How does a small helical protein grip a surface that mixes charged side chains, hydrophobic patches and exposed backbone? Covering the hydrophobic parts is favorable, but every polar group taken out of water needs a new partner. The strands and loops of this site on the PqqA binding protein from Kluyvera intermedia pose that problem.

Target sequence: MKDNVIPAFRRGYRMQWEAAQDSHVVLYPEGMAKLNETAVAILELVDGKQDVAAIVATLDARFPDAGGVGDDVKEFLQSAIEQKWIQCREPE

Starting minibinder, 76 residues: SRLIREALRAAYDAYNPWFYETFKDDPDDPEAREEMREIAARINAKMQEVFAEAGSPEELLDYYREQFEIRLRALQ

Modelled complex:
Amino acid sequence: MKDNVIPAFRRGYRMQWEAAQDSHVVLYPEGMAKLNETAVAILELVDGKQDVAAIVATLDARFPDAGGVGDDVKEFLQSAIEQKWIQCREPE
Amino acid sequence: SRLIREALRAAYDAYNPWFYETFKDDPDDPEAREEMREIAARINAKMQEVFAEAGSPEELLDYYREQFEIRLRALQ
């Protein structure tokens, strides 16, 4: 995954809080998936505007004691692409 | 049965408003139409699974009434 790609939620997918689940979920057309705190922290930054490098920089600043989260973020984003939650575009 | 028909209506009501809101801006776009067909097929496959696995019509109704509420919140 290149650092300059821009992730965005696919059409019909969104993150929201669901009290019955006591969790944030990704809601998709035929169902939903529960999210852990790490997934929520990453997906809150997926806005279709900022690239992966900017997302990683923001999370590195928020979690300075983690020692750099870039590989973990990319691994999660690759999994989210495989699950069709998000898609990435190249700039320009 | 009457309860099965009510469950089908509840399922339709759970998905239709959210589905239309998601695609309202691109009604004639061929890419959007193909995506709509794919999503409809996924919804239908899920409905068949839920109907096959439910122990009663009441479970179907409860499931789809909850799905309606979840998707109504998504439209807020």

Plausible as they may seem, all structures and binding effects here are computed, not measured. Each mutant is made from, and compared with, the best design so far, called the incumbent. Mutations are always in the binder.

Q: What comes of glutamate in place of Thr22, a helix 1 residue resting against the target's Arg11?

A: The mutant probably ranks lower. Glu22 hydrogen-bonds with target Arg11 and Gly12 and forms a salt bridge with target Arg14. These apparent gains do not explain the result.

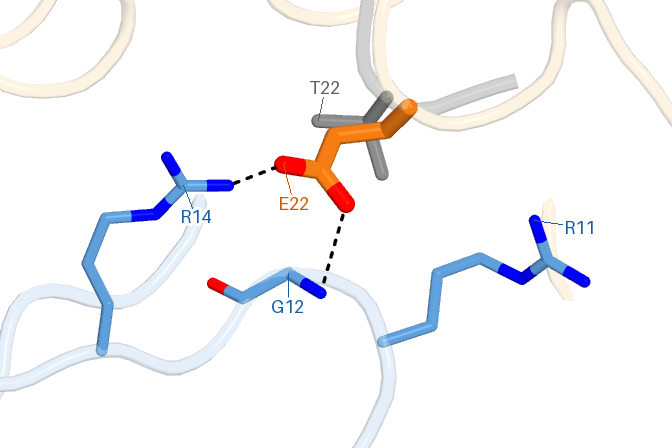
Glutamate (orange) in place of Thr22 (gray), with target Arg11, Gly12 and Arg14 (blue). The close-ups each come from a single predicted structure, whose polar contacts are dashed; the text follows the consensus of the predictions, so the two can differ.

Q: What about leucine in place of Asn16, tyrosine in place of Trp18, histidine in place of Ile39 and leucine in place of Glu66? In helix 1, Asn16 has no steady contact and Trp18 lies against target Gly12 and Pro29. Ile39 in helix 2 meets that same proline, while Glu66 in helix 3 grazes target Ala20.

A: Predicted binding is greatly improved, and this becomes the incumbent. Tyr18 hydrogen-bonds to the target's Gly12 backbone and nestles against its Arg14, Leu27, Tyr28 and Pro29. His39 touches the target's Tyr13 and Pro29 and hydrogen-bonds to its Glu30. The leucines make little or no contact, though this mutant alone cannot assign credit.

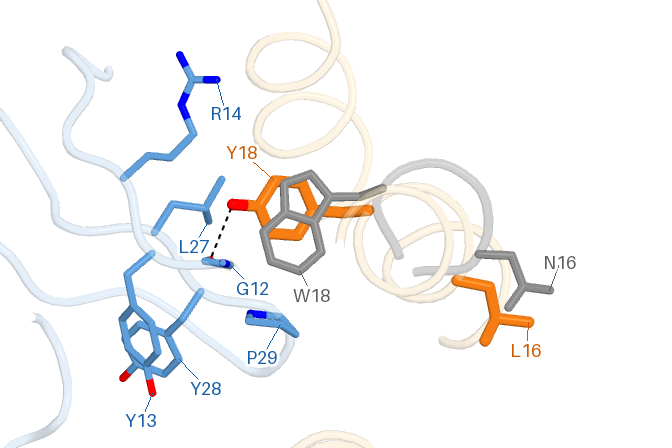
Tyrosine in place of Trp18 and leucine in place of Asn16, with target Gly12, Arg14 and Pro29.

Q: How does phenylalanine fare in place of His39, which contacts target Tyr13, Pro29 and Glu30?

A: It ranks far worse. Phe39 keeps only the proline contact, and the binder's Tyr18 loses some packing. A ring unable to hydrogen-bond probably suits this polar spot poorly.

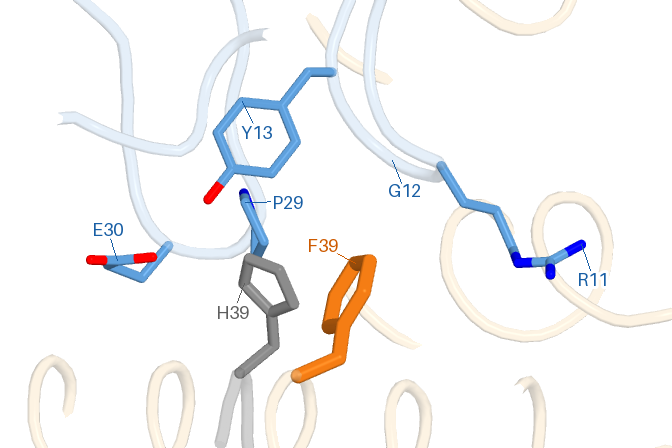
Phenylalanine in place of His39, with target Tyr13, Pro29 and Glu30.

Q: What follows from phenylalanine in place of Tyr18, methionine in place of Thr22, tyrosine in place of Asp26 and tryptophan in place of Glu35? Tyr18 and Thr22 both contact target Gly12. Asp26, in a loop, pairs with target Arg11, and Glu35, in helix 2, with target Arg10 and Arg11.

A: The mutant comes out far behind in the prediction, with no reliable placement on the target. Removing a hydroxyl and two negative charges may be responsible, but no single mutation can be blamed.

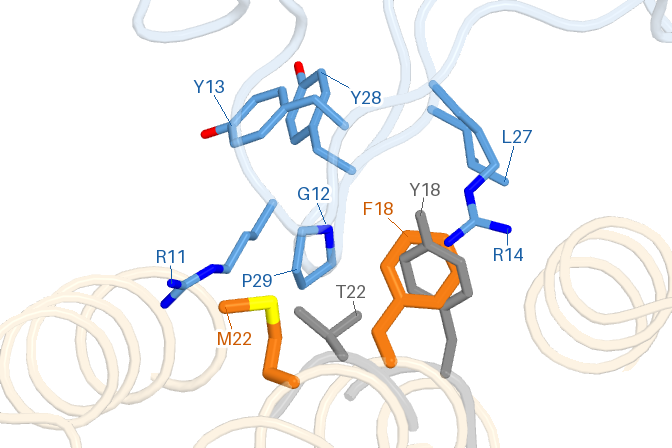
Phenylalanine in place of Tyr18 and methionine in place of Thr22, with target Arg11, Gly12 and Pro29.

Q: And phenylalanine in place of Ile70? This helix 3 residue lies against target Glu18, Leu27 and Met32, and its backbone hydrogen-bonds to target Gln16.

A: Predicted binding is reduced. Phe70 keeps those contacts and reaches target Gln21, but the binder's Asp29 loses a salt bridge to target Arg11. The added bulk may shift how the binder sits.

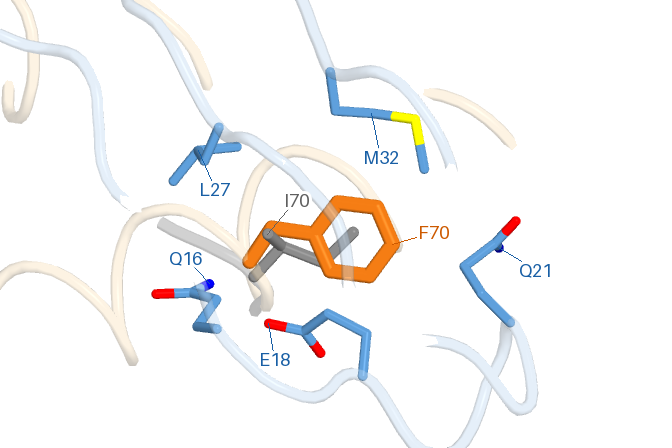
Phenylalanine in place of Ile70, with target Gln16, Gln21, Leu27 and Met32.

Q: What happens with tryptophan in place of Tyr18, leucine in place of Phe19, arginine in place of His39 and leucine in place of Ala40? Tyr18 and His39 hydrogen-bond to target Gly12 and Glu30 respectively, Phe19 brushes target Pro29, and Ala40 makes no lasting contact.

A: This mutant ranks far lower, and its docking is uncertain. Larger side chains at two hydrogen-bonding positions are a plausible cause, though the four effects cannot be separated.

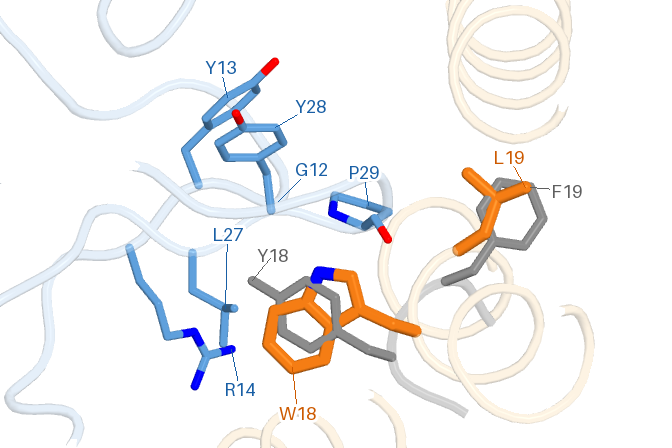
Tryptophan in place of Tyr18 and leucine in place of Phe19, with target Gly12 and Pro29.

Q: What does asparagine do in place of Lys46, in helix 2, which scarcely reaches target Glu30?

A: Predicted binding is essentially unchanged, so the incumbent stays. Asn46 hydrogen-bonds to that glutamate's backbone, but the binder's Arg71 loses a bond to target Pro29, perhaps cancelling the gain.

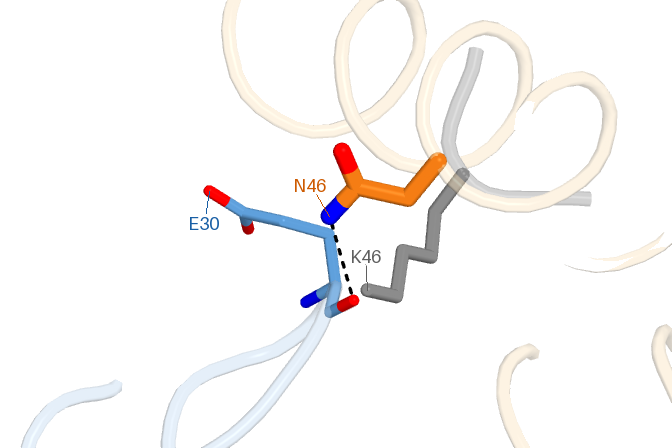
Asparagine in place of Lys46, with target Glu30.

Q: What of glutamine in place of His39, the hydrogen-bond partner of target Glu30?

A: It ranks about level and is not kept. Gln39 still touches target Pro29 and bonds instead to the backbone of target Arg11. The binder's Tyr18 loses the same packing as with Phe39, suggesting that hydrogen bonding is what separates glutamine from phenylalanine.

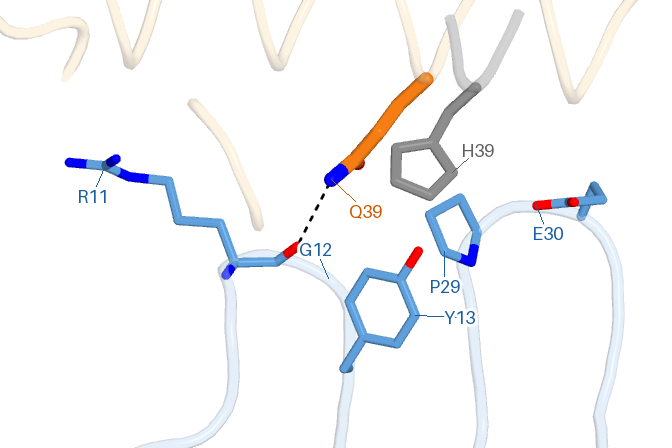
Glutamine in place of His39, with target Arg11, Pro29 and Glu30.

Q: How about alanine in place of Thr22, which sits against target Arg11 and Gly12?

A: The ranking hardly moves, and threonine stays. Ala22 only skims both residues, so close packing here seems dispensable.

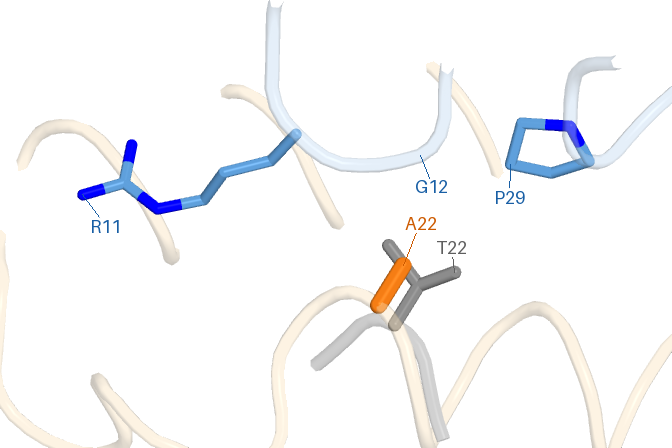
Alanine in place of Thr22, with target Arg11 and Gly12.

Q: What results from histidine in place of Tyr15, a helix 1 residue leaning on target Glu30?

A: The prediction is roughly a tie, leaving the incumbent in place. His15 keeps the contact and hydrogen-bonds to the target's Pro29 backbone, while the binder's Arg71 loses its bond there, possibly an even trade.

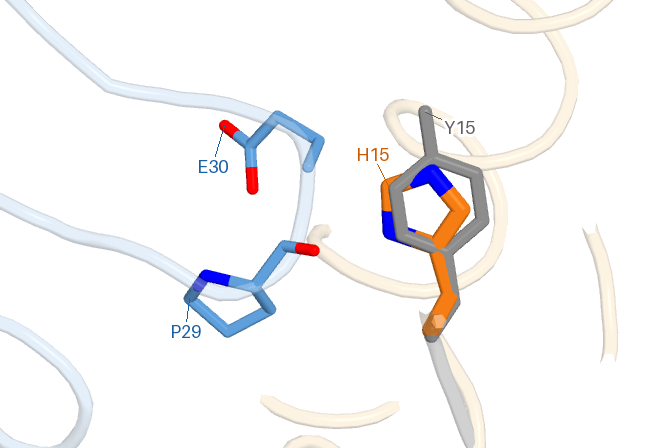
Histidine in place of Tyr15, with target Pro29 and Glu30.

Q: What does tryptophan alone do in place of Tyr18, which hydrogen-bonds to the backbone of target Gly12?

A: Predicted binding is sharply reduced. Trp18 touches the same residues but lacks that bond, and the binder's Ile70 loses its bond to target Gln16. This reversal suggests that Tyr18 contributes to the earlier four-mutation gain, probably through its hydroxyl and smaller ring.

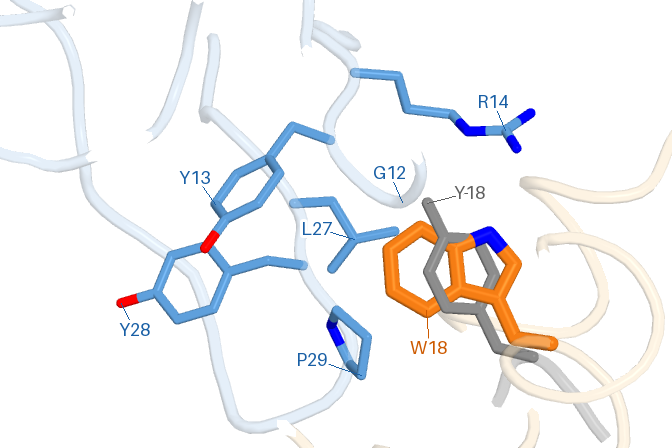
Tryptophan in place of Tyr18, with target Gly12, Arg14, Leu27 and Pro29.

Q: And alanine in place of Ile70, whose side chain covers target Glu18, Leu27 and Met32?

A: The mutant comes out slightly ahead in the prediction and becomes the incumbent. Ala70 gives up that packing but keeps its backbone bond to target Gln16. A small side chain may let helix 3 settle more easily against the target's strands.

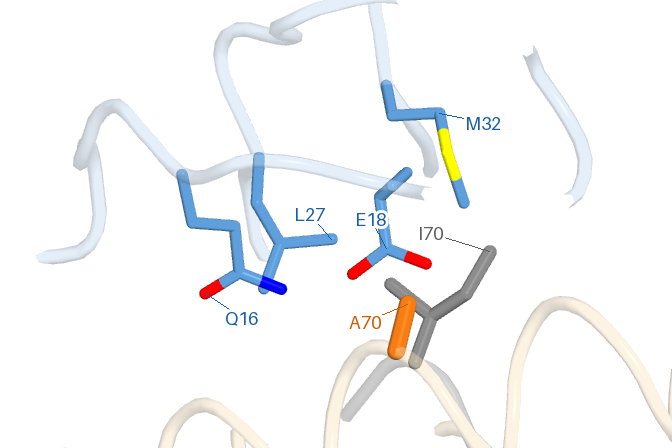
Alanine in place of Ile70, with target Gln16, Glu18, Leu27 and Met32.

Q: How does tyrosine fare in place of Phe23, which lies in helix 1 against target Arg11?

A: It ranks about the same and is not carried forward. The ring makes the same contact, and the added hydroxyl finds no evident partner on the target.

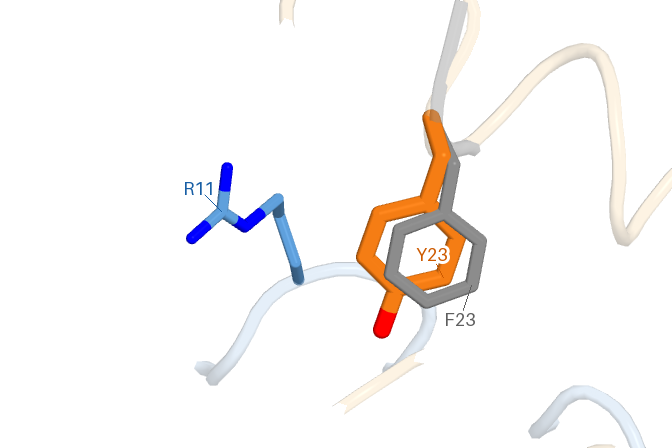
Tyrosine in place of Phe23, with target Arg11.

Q: What about histidine in place of Arg71? From helix 3, this arginine touches target Leu27 and hydrogen-bonds to the backbone of target Tyr28, Pro29 and Gly31.

A: The mutant ranks far worse. His71 retains the other bonds but loses the one to target Gly31, and several helix 1 contacts slip. Arginine's reach and multiple donors probably fit this stretch of backbone better.

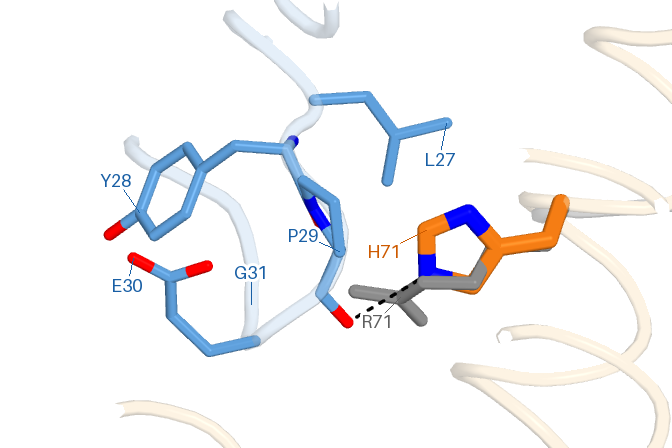
Histidine in place of Arg71, with target Leu27 through Gly31.

Q: What comes of phenylalanine in place of Lys46, with its glancing contact to target Glu30?

A: Predicted binding is greatly reduced. Phe46 is just as marginal at the interface, and elsewhere one salt bridge is lost as another forms. The contacts do not explain so large a drop.

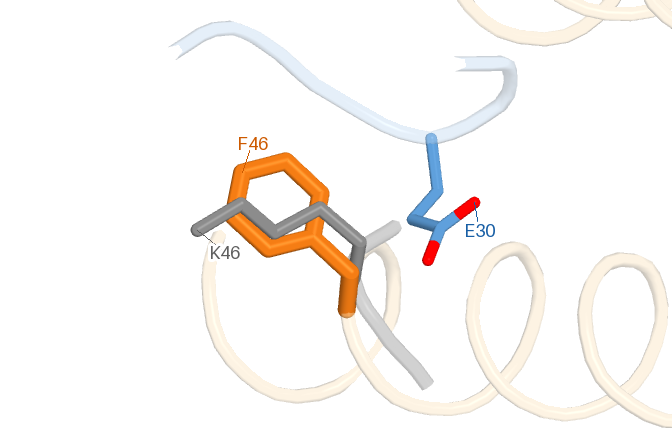
Phenylalanine in place of Lys46, with target Glu30.

Q: What happens with arginine in place of Ala70, whose backbone bonds to target Gln16?

A: It comes out far behind in the prediction. Arg70 gains a salt bridge to target Glu18 and lies against target Leu27 and Met32, but the backbone bond disappears. As with phenylalanine here, bulk seems to cost more than the new contacts repay.

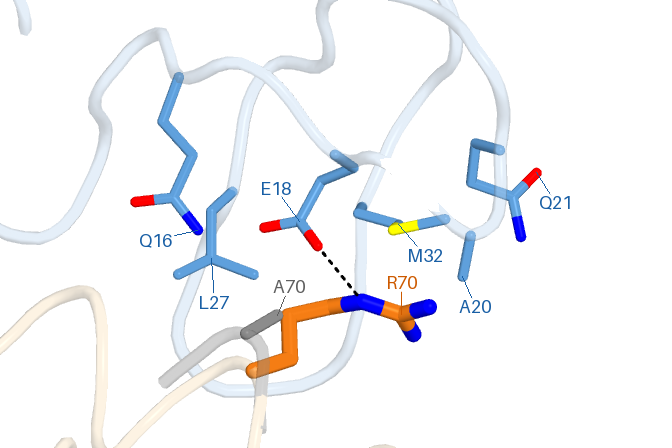
Arginine in place of Ala70, with target Gln16, Glu18, Leu27 and Met32.

Q: How about valine in place of Tyr15, which rests on target Glu30?

A: The mutant ranks slightly higher and becomes the incumbent. Val15 merely brushes target Pro29, but the binder's Phe19, Arg42 and Lys46 now meet target Pro29, Lys84 and Glu30 respectively. The benefit may be indirect, with a smaller side chain letting others settle.

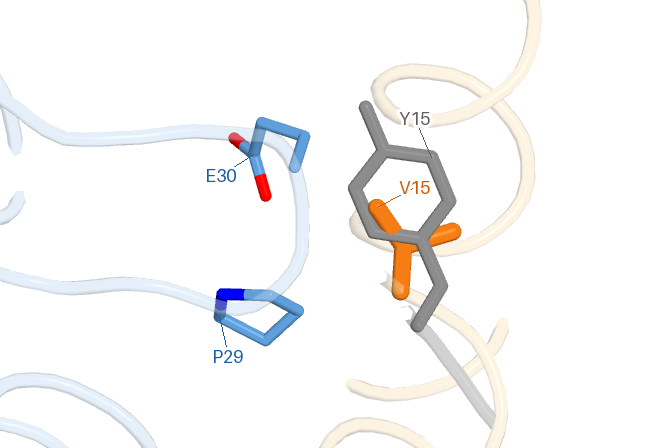
Valine in place of Tyr15, with target Pro29 and Glu30.

This incumbent is the best design overall and ranks far better than the start. It carries Val15, Leu16, Tyr18, His39, Leu66 and Ala70.

Final sequence: SRLIREALRAAYDAVLPYFYETFKDDPDDPEAREEMREHAARINAKMQEVFAEAGSPEELLDYYRLQFEARLRALQ

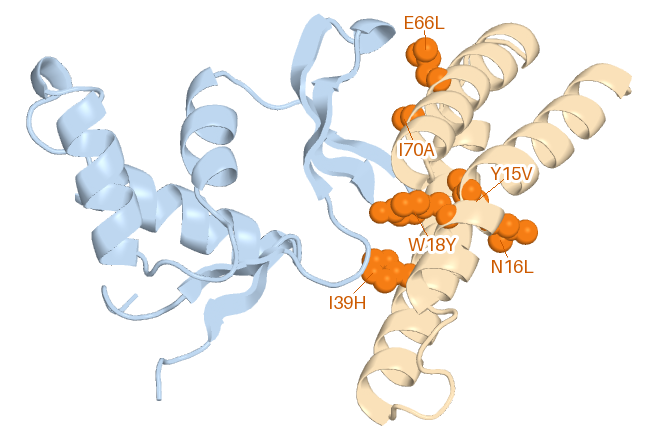
The final complex, with the target pale blue, the binder pale orange and side chains that differ from the start as orange spheres.

The predictions favor a binder that hydrogen-bonds to the target's exposed backbone while packing around its Pro29. That means tyrosine at binder position 18 for target Gly12, arginine at 71 for target Tyr28, Pro29 and Gly31, and a hydrogen-bonding histidine or glutamine at 39. Small side chains are slightly preferred at 15 and at 70, whose backbone bonds to target Gln16. The binder's Asp29 and Glu35 pair with target Arg11, and its Arg73 with target Glu18, though none is tested alone.

Binder positions 22 and 23 tolerate alanine and tyrosine respectively, and 46 accepts polar lysine or asparagine. The predictions disfavor tryptophan at 18, phenylalanine at 39 or 46, bulky residues at 70, histidine at 71 and probably glutamate at 22. On this surface, extra contacts alone are a poor guide to predicted binding.